# Side-chain swaps in a minibinder against an MGMT family protein

The target is an MGMT family protein from Thermoprotei, or possibly one domain of it: MARRSIGAEAIEEAVYILLMLIPLGRVTTYSSLARTLGISPRTVGRILSRNRNIVVIPCHRVVMRDGRIGGYTPGGVGIKKRLLELEGVRFRGDRVDPGCVIDIAEMLGVGRRSRAPNI

Its site spans helices and loops, mixing hydrophobic side chains with charged ones. The 71-residue minibinder meets it with two helices and starts as: MSSREERRKQFEKDKEEYKEISQKVIEVIRRMKKNGDGDLEELKRLIKELKEKLKKFKRSLFAVLEEEESD

Predicted structure:
């Protein structure tokens, strides 16, 4: 298998660190991560799908823009919802309460654009 | 103390420790951005602690989750 470049490894680590910094009771979106790091939402999705360390890397804290919790989370959607609920995330049906969604740029106190490419 | 009570106490402790280190990391990042420089060694040390606290929190979270599943 091809080895990752040093730049690609650094981007992956940045994604993981940002995930670890999402406050408990909050989630973020693929597009928010993408904007913060200057990469595409599809690249974020690929990085999260390769995450095999679900004990350490909280990839379950990434949801779709409309609050749906599908995506790449080891253990499936049911486990993802339960983990989020135990962390204090509120749901409206099968969607995360919009008040629980945080933008990473706002979390870090950096400027942000109002929109990013949808994923 | 029962094992259920011990798991719940551990969960709350681990939760608070994780919250504390997360806030420290965010504040360090904000200071570095505001001042235009940074102590990368401090940030690396805090991220290592963040990873340790997150591991502990997730173990206690999963223990609570299993408790709810088994009733």
């Amino acid at each position: 298998m091809a080895r990752r470049s040093i730049g690609a490894e650094a981007i992956e680590e940045a994604v993981y660190i940002l995930l670890m910094l999402i406050p408990l009771g909050r989630v973020t979106t693929y597009s928010s991560l993408a904007r913060t790091l200057g990469i595409s939402p599809r690249t974020v999705g690929r990085i999260l799908s390769r995450n095999r360390n679900i004990v350490v890397i909280p990839c379950h804290r990434v949801v779709m823009r409309d609050g749906r919790i599908g995506g790449y989370t080891p253990g499936g959607v049911g486990i993802k919802k339960r983990l989020l609920e135990l962390e204090g995330v509120r749901f409206r049906g099968d969607r995360v309460d919009p008040g629980c969604v945080i933008d990473i740029a706002e979390m870090l106190g950096v400027g942000r654009r109002s929109r990013a490419p949808n994923i | 103390m029962s094992s259920r009570e011990e798991r719940r106490k551990q969960f709350e402790k681990d939760k608070e420790e994780y919250k504390e280190i997360s806030q420290k990391v965010i504040e360090v990042i904000r200071r570095m951005k505001k001042n235009g420089d940074g102590d990368l060694e401090e940030l690396k040390r805090l991220i290592k602690e963040l990873k340790e606290k997150l591991k502990k929190f997730k173990r206690s979270l999963f223990a609570v989750l299993e408790e709810e599943e088994s009733d």

Every structure and binding outcome here comes from computation, not from experiment. Each round alters the parent sequence, meaning the best design so far. Target residues are marked as such; all others belong to the binder.

1. What do I21->A in helix 1 and K58->L in helix 2 do? Predicted affinity is higher, and both swaps enter the parent sequence. K58 hydrogen-bonds to the backbone of target I54 and touches target V55; leucine gives up the bond but lies against target V55 and V56. Nearby L61, V64 and L65 also gain contacts. Position 21 has no steady contact either way, so a better hydrophobic match at 58 is the likelier cause.

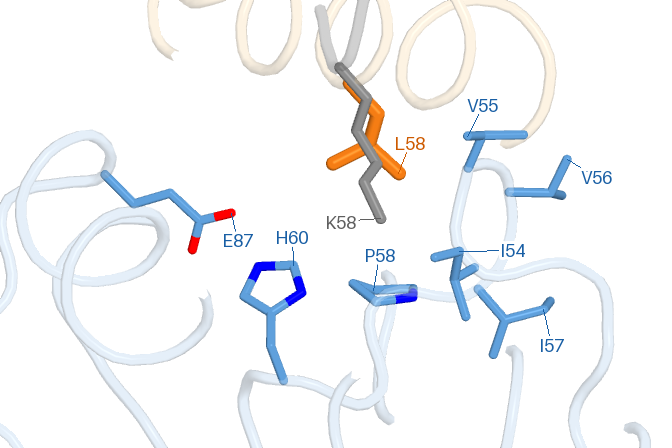
K58->L near target I54, V55 and V56, with the old side chain gray, the new one orange and target residues blue. Dashes in these pictures mark polar contacts in a single prediction; the discussion ignores those that don't recur across predictions.

2. How do I26->V and R30->L, both in helix 1, fare? They are expected to reduce affinity and are dropped. In the parent, I26 rests on target L21, and R30 hydrogen-bonds to the backbone of target M107 and L108. The variant cannot be placed reliably, but leucine's side chain could not supply those bonds.

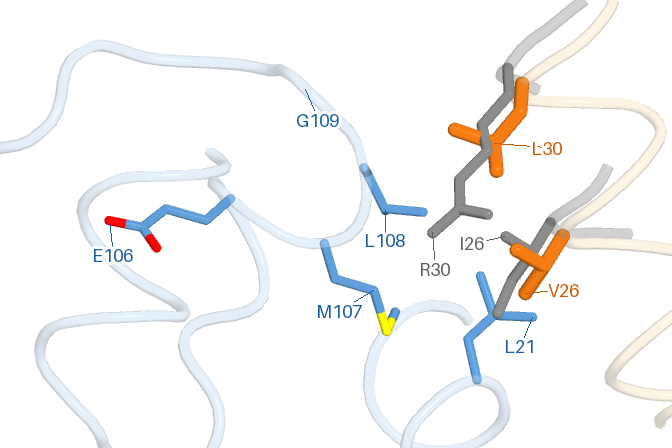
R30->L and I26->V near target L21, M107 and L108.

3. What follows from I47->Y and L65->W in helix 2? The modelled interface deteriorates sharply, leaving no dependable bound arrangement. The parent's I47 touches target I17, while L65 nestles among target I79, R82, L83 and L86. Either aromatic replacement may be too bulky.

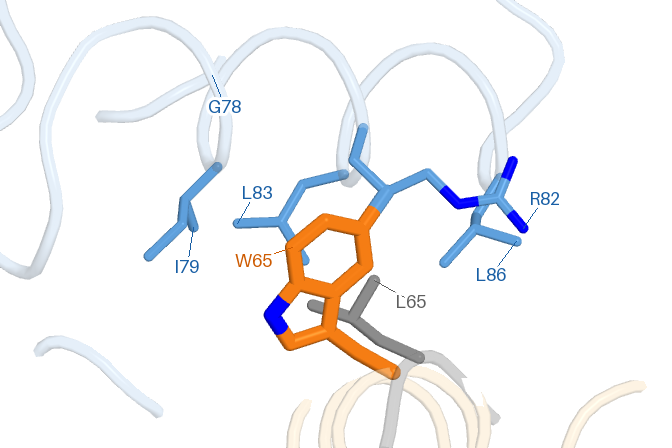
L65->W near target I79, R82, L83 and L86.

4. What happens with Y18->H, K55->R and F57->H? Predicted affinity is far lower, and the binder's placement is uncertain. Y18 in helix 1 and F57 in helix 2 both cover target L24 in the parent, whereas K55 only grazes target V55. Shrinking both rings may uncover that leucine, though no swap is tested alone.

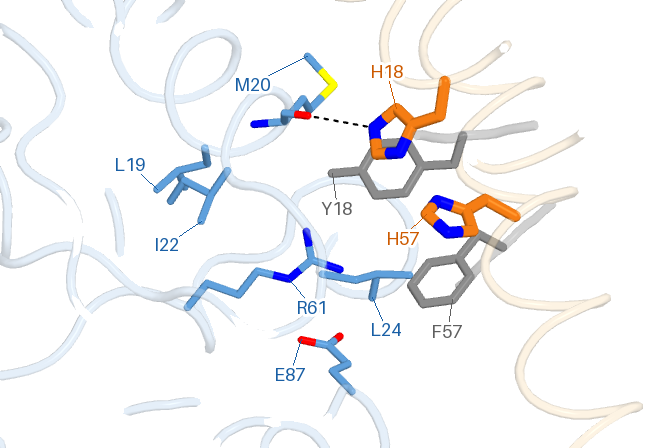
Y18->H and F57->H near target M20, L24, R61 and E87.

5. What is the effect of R30->Y with F62->V? The pair is expected to reduce affinity greatly, and no convincing complex emerges. Tyrosine probably cannot reproduce R30's bonds to the target backbone, and valine in helix 2 may fall short of target V55 and L83, which F62 spans.

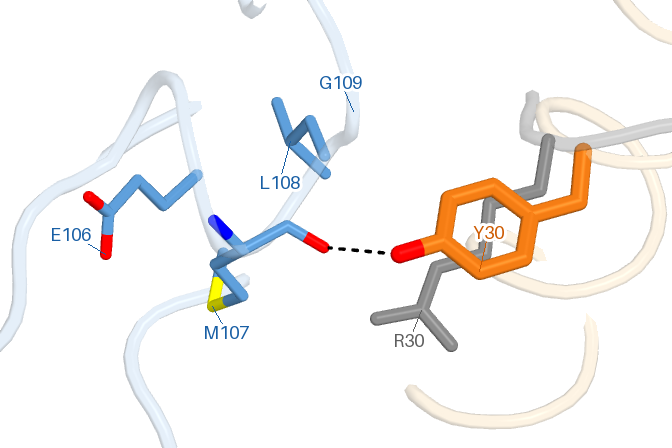
R30->Y near target M107, L108 and G109.

6. How does the design respond to Y18->F and L65->R? Its modelled interface deteriorates badly, with no settled geometry. Y18 hydrogen-bonds to target R61 and the backbone of target M20, and phenylalanine lacks its hydroxyl. Arginine at 65 would also bring positive charge beside target R82, so either change could be responsible.

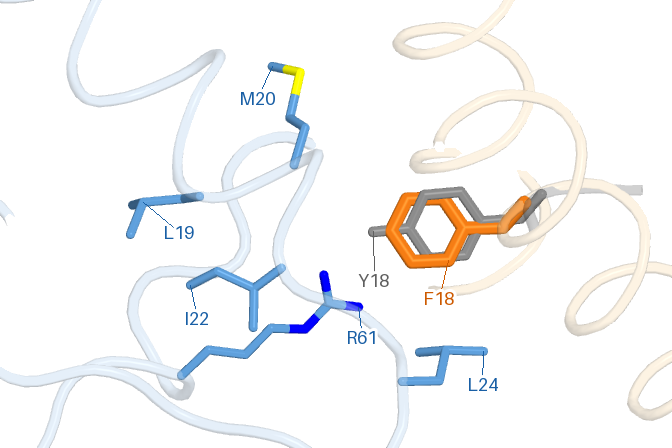
Y18->F, overlaid on the parent's pose, near target M20, L24 and R61.

7. What comes of I47->L and K56->A in helix 2? Predicted affinity is much lower, and the variant has no reliable pose. In the parent, I47 touches target I17 and K56 has no steady partner. These contacts do not explain so large a loss.

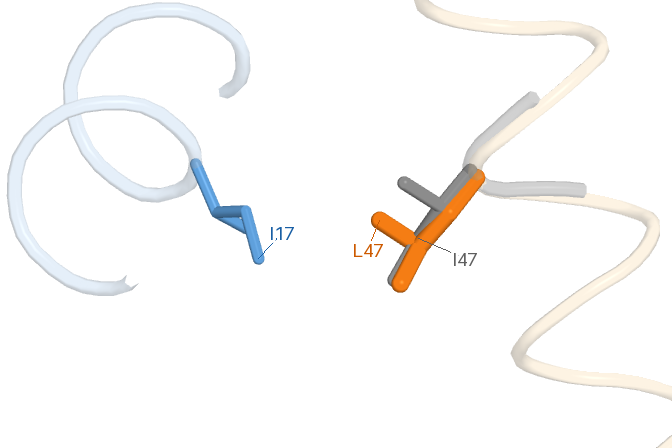
I47->L near target I17.

8. What if Y18->Q accompanies L65->W? The modelled interface deteriorates severely, and the new contacts are uncertain. Glutamine can hydrogen-bond but has no ring to lay against target L24. Tryptophan at 65 features in a second large loss, which suggests crowding near target L83 without proving it.

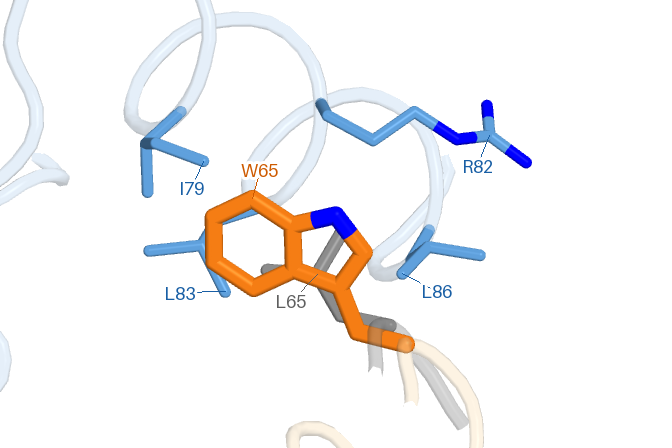
L65->W, overlaid on the parent's pose, near target I79, R82, L83 and L86.

9. Where do Y18->H, I26->H and M32->I in helix 1 lead? Predicted affinity is far higher, and all three join the parent sequence. H18 keeps its contact with target L24 and its bond to target R61, but loses the bond to target M20. Where I26 simply rested on target L21, H26 hydrogen-bonds to that residue's backbone and touches target M107. Position 32 has no steady contact before or after, and K19, V25 and R30 lose interactions. H26's new bond plausibly helps, but the swaps cannot be separated. Histidine at 18, also present in round 4, is evidently acceptable in this company.

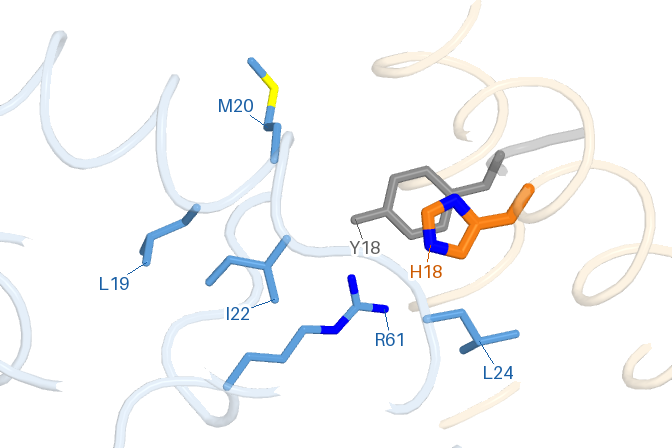
Y18->H near target M20, L24 and R61.

10. What do H18->Q, H26->M and K33->T bring? They are expected to reduce affinity steeply, with no trustworthy placement. Methionine's side chain cannot donate H26's hydrogen bond, and glutamine removes the ring at 18. Threonine may also be too short to reach target L108 and G109, which K33 touches from helix 1.

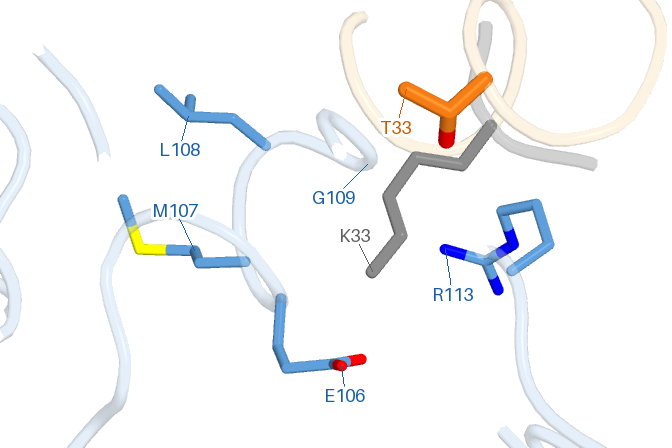
K33->T, overlaid on the parent's pose, near target L108, G109 and R113.

11. How do K33->D, L58->F and E68->V play out? Predicted affinity is far lower, and the complex is poorly defined. Aspartate might ease K33's repulsion from target R113, but valine forfeits E68's salt bridge from helix 2 to target R82. Phenylalanine may also overfill L58's place against target V55, V56 and P58.

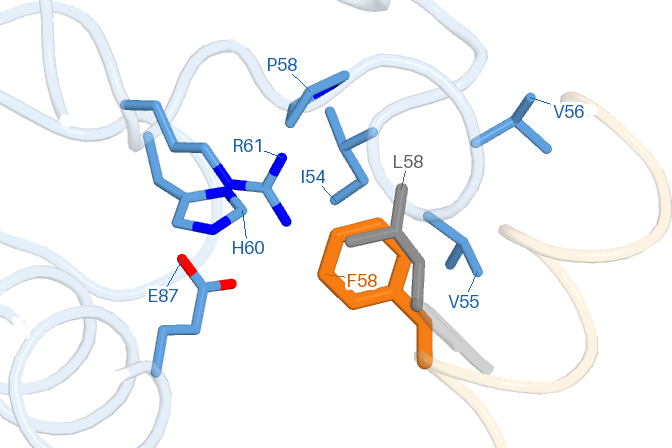
L58->F near target V55, V56 and P58.

12. What results from K15->E, K51->L and L54->F? The modelled interface deteriorates greatly, with no clear binding position. In the parent, K15 in helix 1 lies on target L24; in helix 2, K51 touches target M20 and L54 spans target M20 and P58. Charge reversal at 15 and added bulk at 54 are both possible causes.

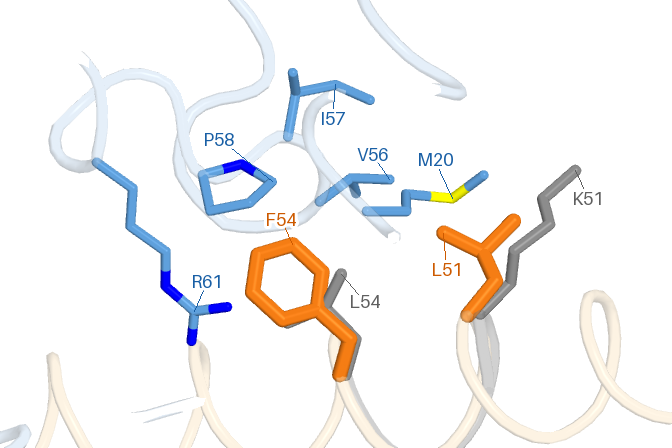
L54->F and K51->L, overlaid on the parent's pose, near target M20, V56 and P58.

13. What about R30->K with L61->F? Predicted affinity is much lower. Neither residue at 30 has a steady contact. In helix 2, F61 retains leucine's contacts with target L83 and L86 but loses target E87. Although K15, K51 and F57 gain interactions, L58, F62 and V64 lose some, suggesting that the ring disturbs neighboring packing.

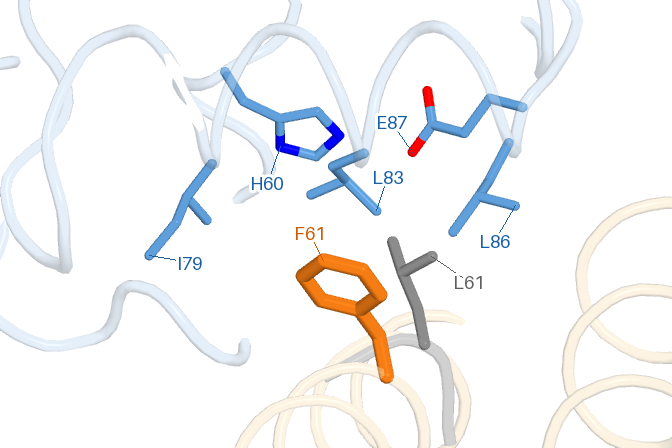
L61->F near target L83, L86 and E87.

14. What do K33->V and L61->K change? The modelled interface deteriorates markedly, and no firm pose is found. Lysine could in principle pair with target E87, but its charge would sit where L61 meets target L83 and L86. That mismatch, or valine's shorter reach at 33, may account for the loss.

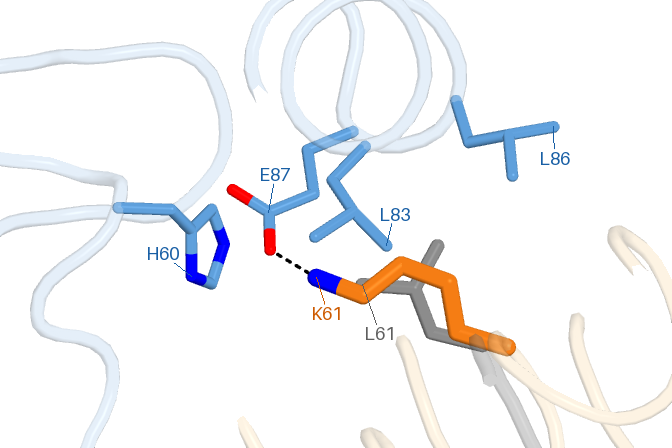
L61->K near target L83, L86 and E87.

15. How do L58->Y and L65->E affect the design? They are expected to reduce affinity substantially, leaving its placement unresolved. Tyrosine adds bulk and a hydroxyl by target V55, V56 and P58. Glutamate, though near target R82, probably suits target I79 and L83 less well than leucine does.

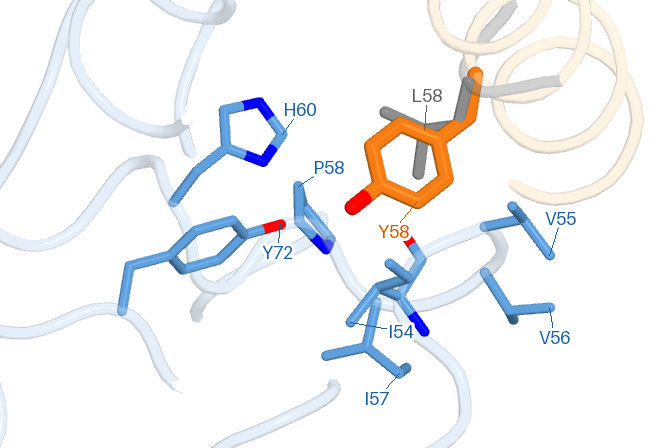
L58->Y, overlaid on the parent's pose, near target V55, V56 and P58.

16. What happens when H18->D is paired with K51->Q? Predicted affinity is far lower. Q51 touches target M20 as lysine does, but D18 only brushes target L24 and loses the hydrogen bond to target R61. This points toward position 18, where a negative charge seems a poor substitute for the ring.

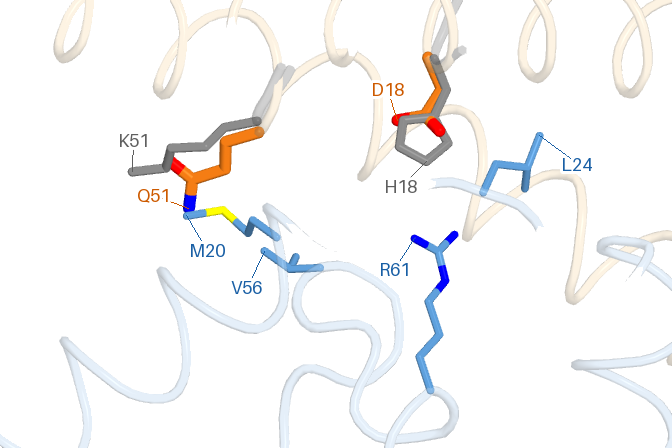
H18->D and K51->Q near target M20, L24 and R61.

17. What is the outcome of K15->V and H26->L? The modelled interface deteriorates heavily, without a dependable complex. Leucine, like methionine earlier, cannot make H26's bond to the backbone of target L21. That fits a role for the bond, though shortening K15 beside target L24 may matter too.

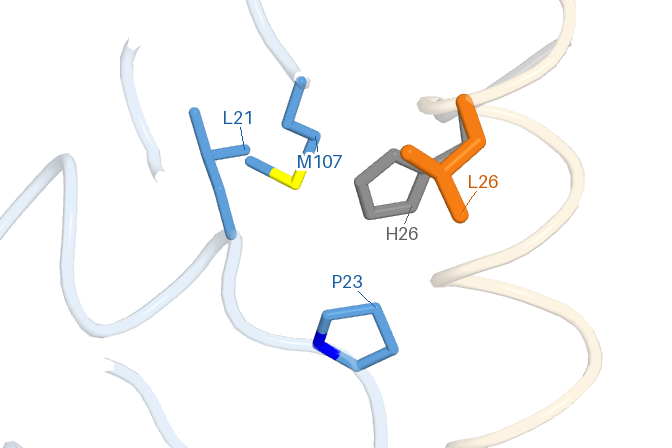
H26->L, overlaid on the parent's pose, near target L21, P23 and M107.

18. How do K19->P and L61->I turn out? Predicted affinity is much lower, and the bound geometry is unclear. K19 hardly reaches target L24, but proline could disrupt helix 1. Isoleucine branches nearer the backbone than leucine and may fit less well against target L83, L86 and E87.

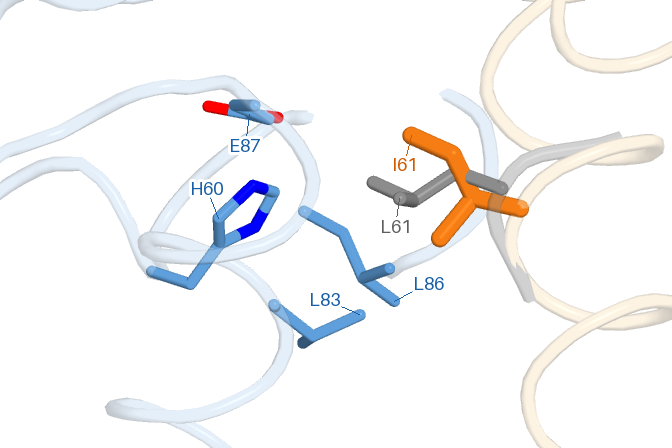
L61->I, overlaid on the parent's pose, near target L83, L86 and E87.

19. What follows from K19->R and L65->V? They are expected to enhance affinity, and both are kept. R19 settles against target L24, which lysine only skims. V65 retains contact with target I79 and L83 while giving up target R82, and K15 gains a hydrogen bond to the backbone of target L86. Either swap could underlie the gain.

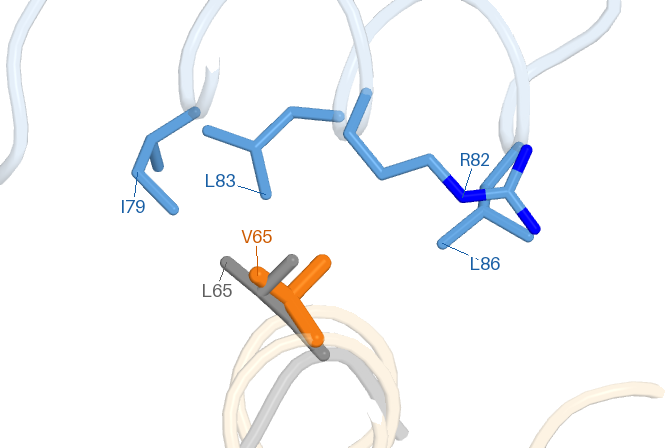
L65->V near target I79, R82, L83 and L86.

The best design is that of round 19, with predicted affinity far higher than at the start. It carries Y18->H, K19->R, I21->A, I26->H, M32->I, K58->L and L65->V: MSSREERRKQFEKDKEEHREASQKVHEVIRRIKKNGDGDLEELKRLIKELKEKLKKFLRSLFAVVEEEESD

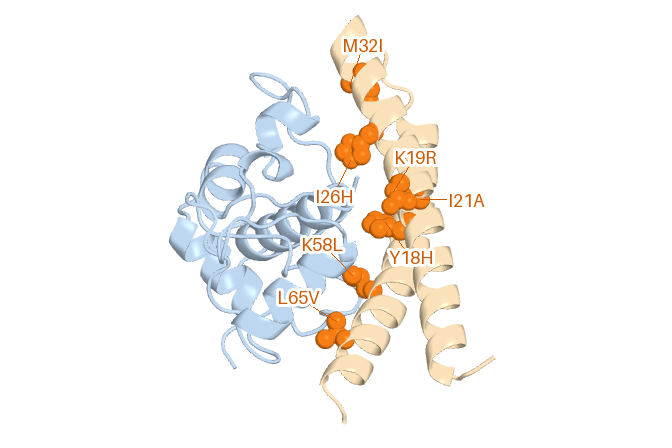
The final complex, with the target pale blue, the binder pale orange and side chains that differ from the start as orange spheres.

On helix 1, the predictions favor histidines that both pack and hydrogen-bond: H18 at target L24 and R61, and H26 at target L21, P23 and M107. Long side chains support them, with K15 and R19 covering target L24 and K33 reaching target E106, L108 and G109. On helix 2, they favor leucine at 54, 58 and 61, phenylalanine at 57 and 62, and a compact aliphatic residue at 65. This hydrophobic strip meets target M20, V55, V56, P58, I79, L83 and L86, with E68 pairing with target R82 at its edge.

Because swaps always come in groups, warnings about single positions are inferences. The predictions weigh against aromatic bulk at 54, 58, 61 or 65, charge at 61 or 65, loss of a hydrogen-bonding ring at 18 or 26, and proline within helix 1.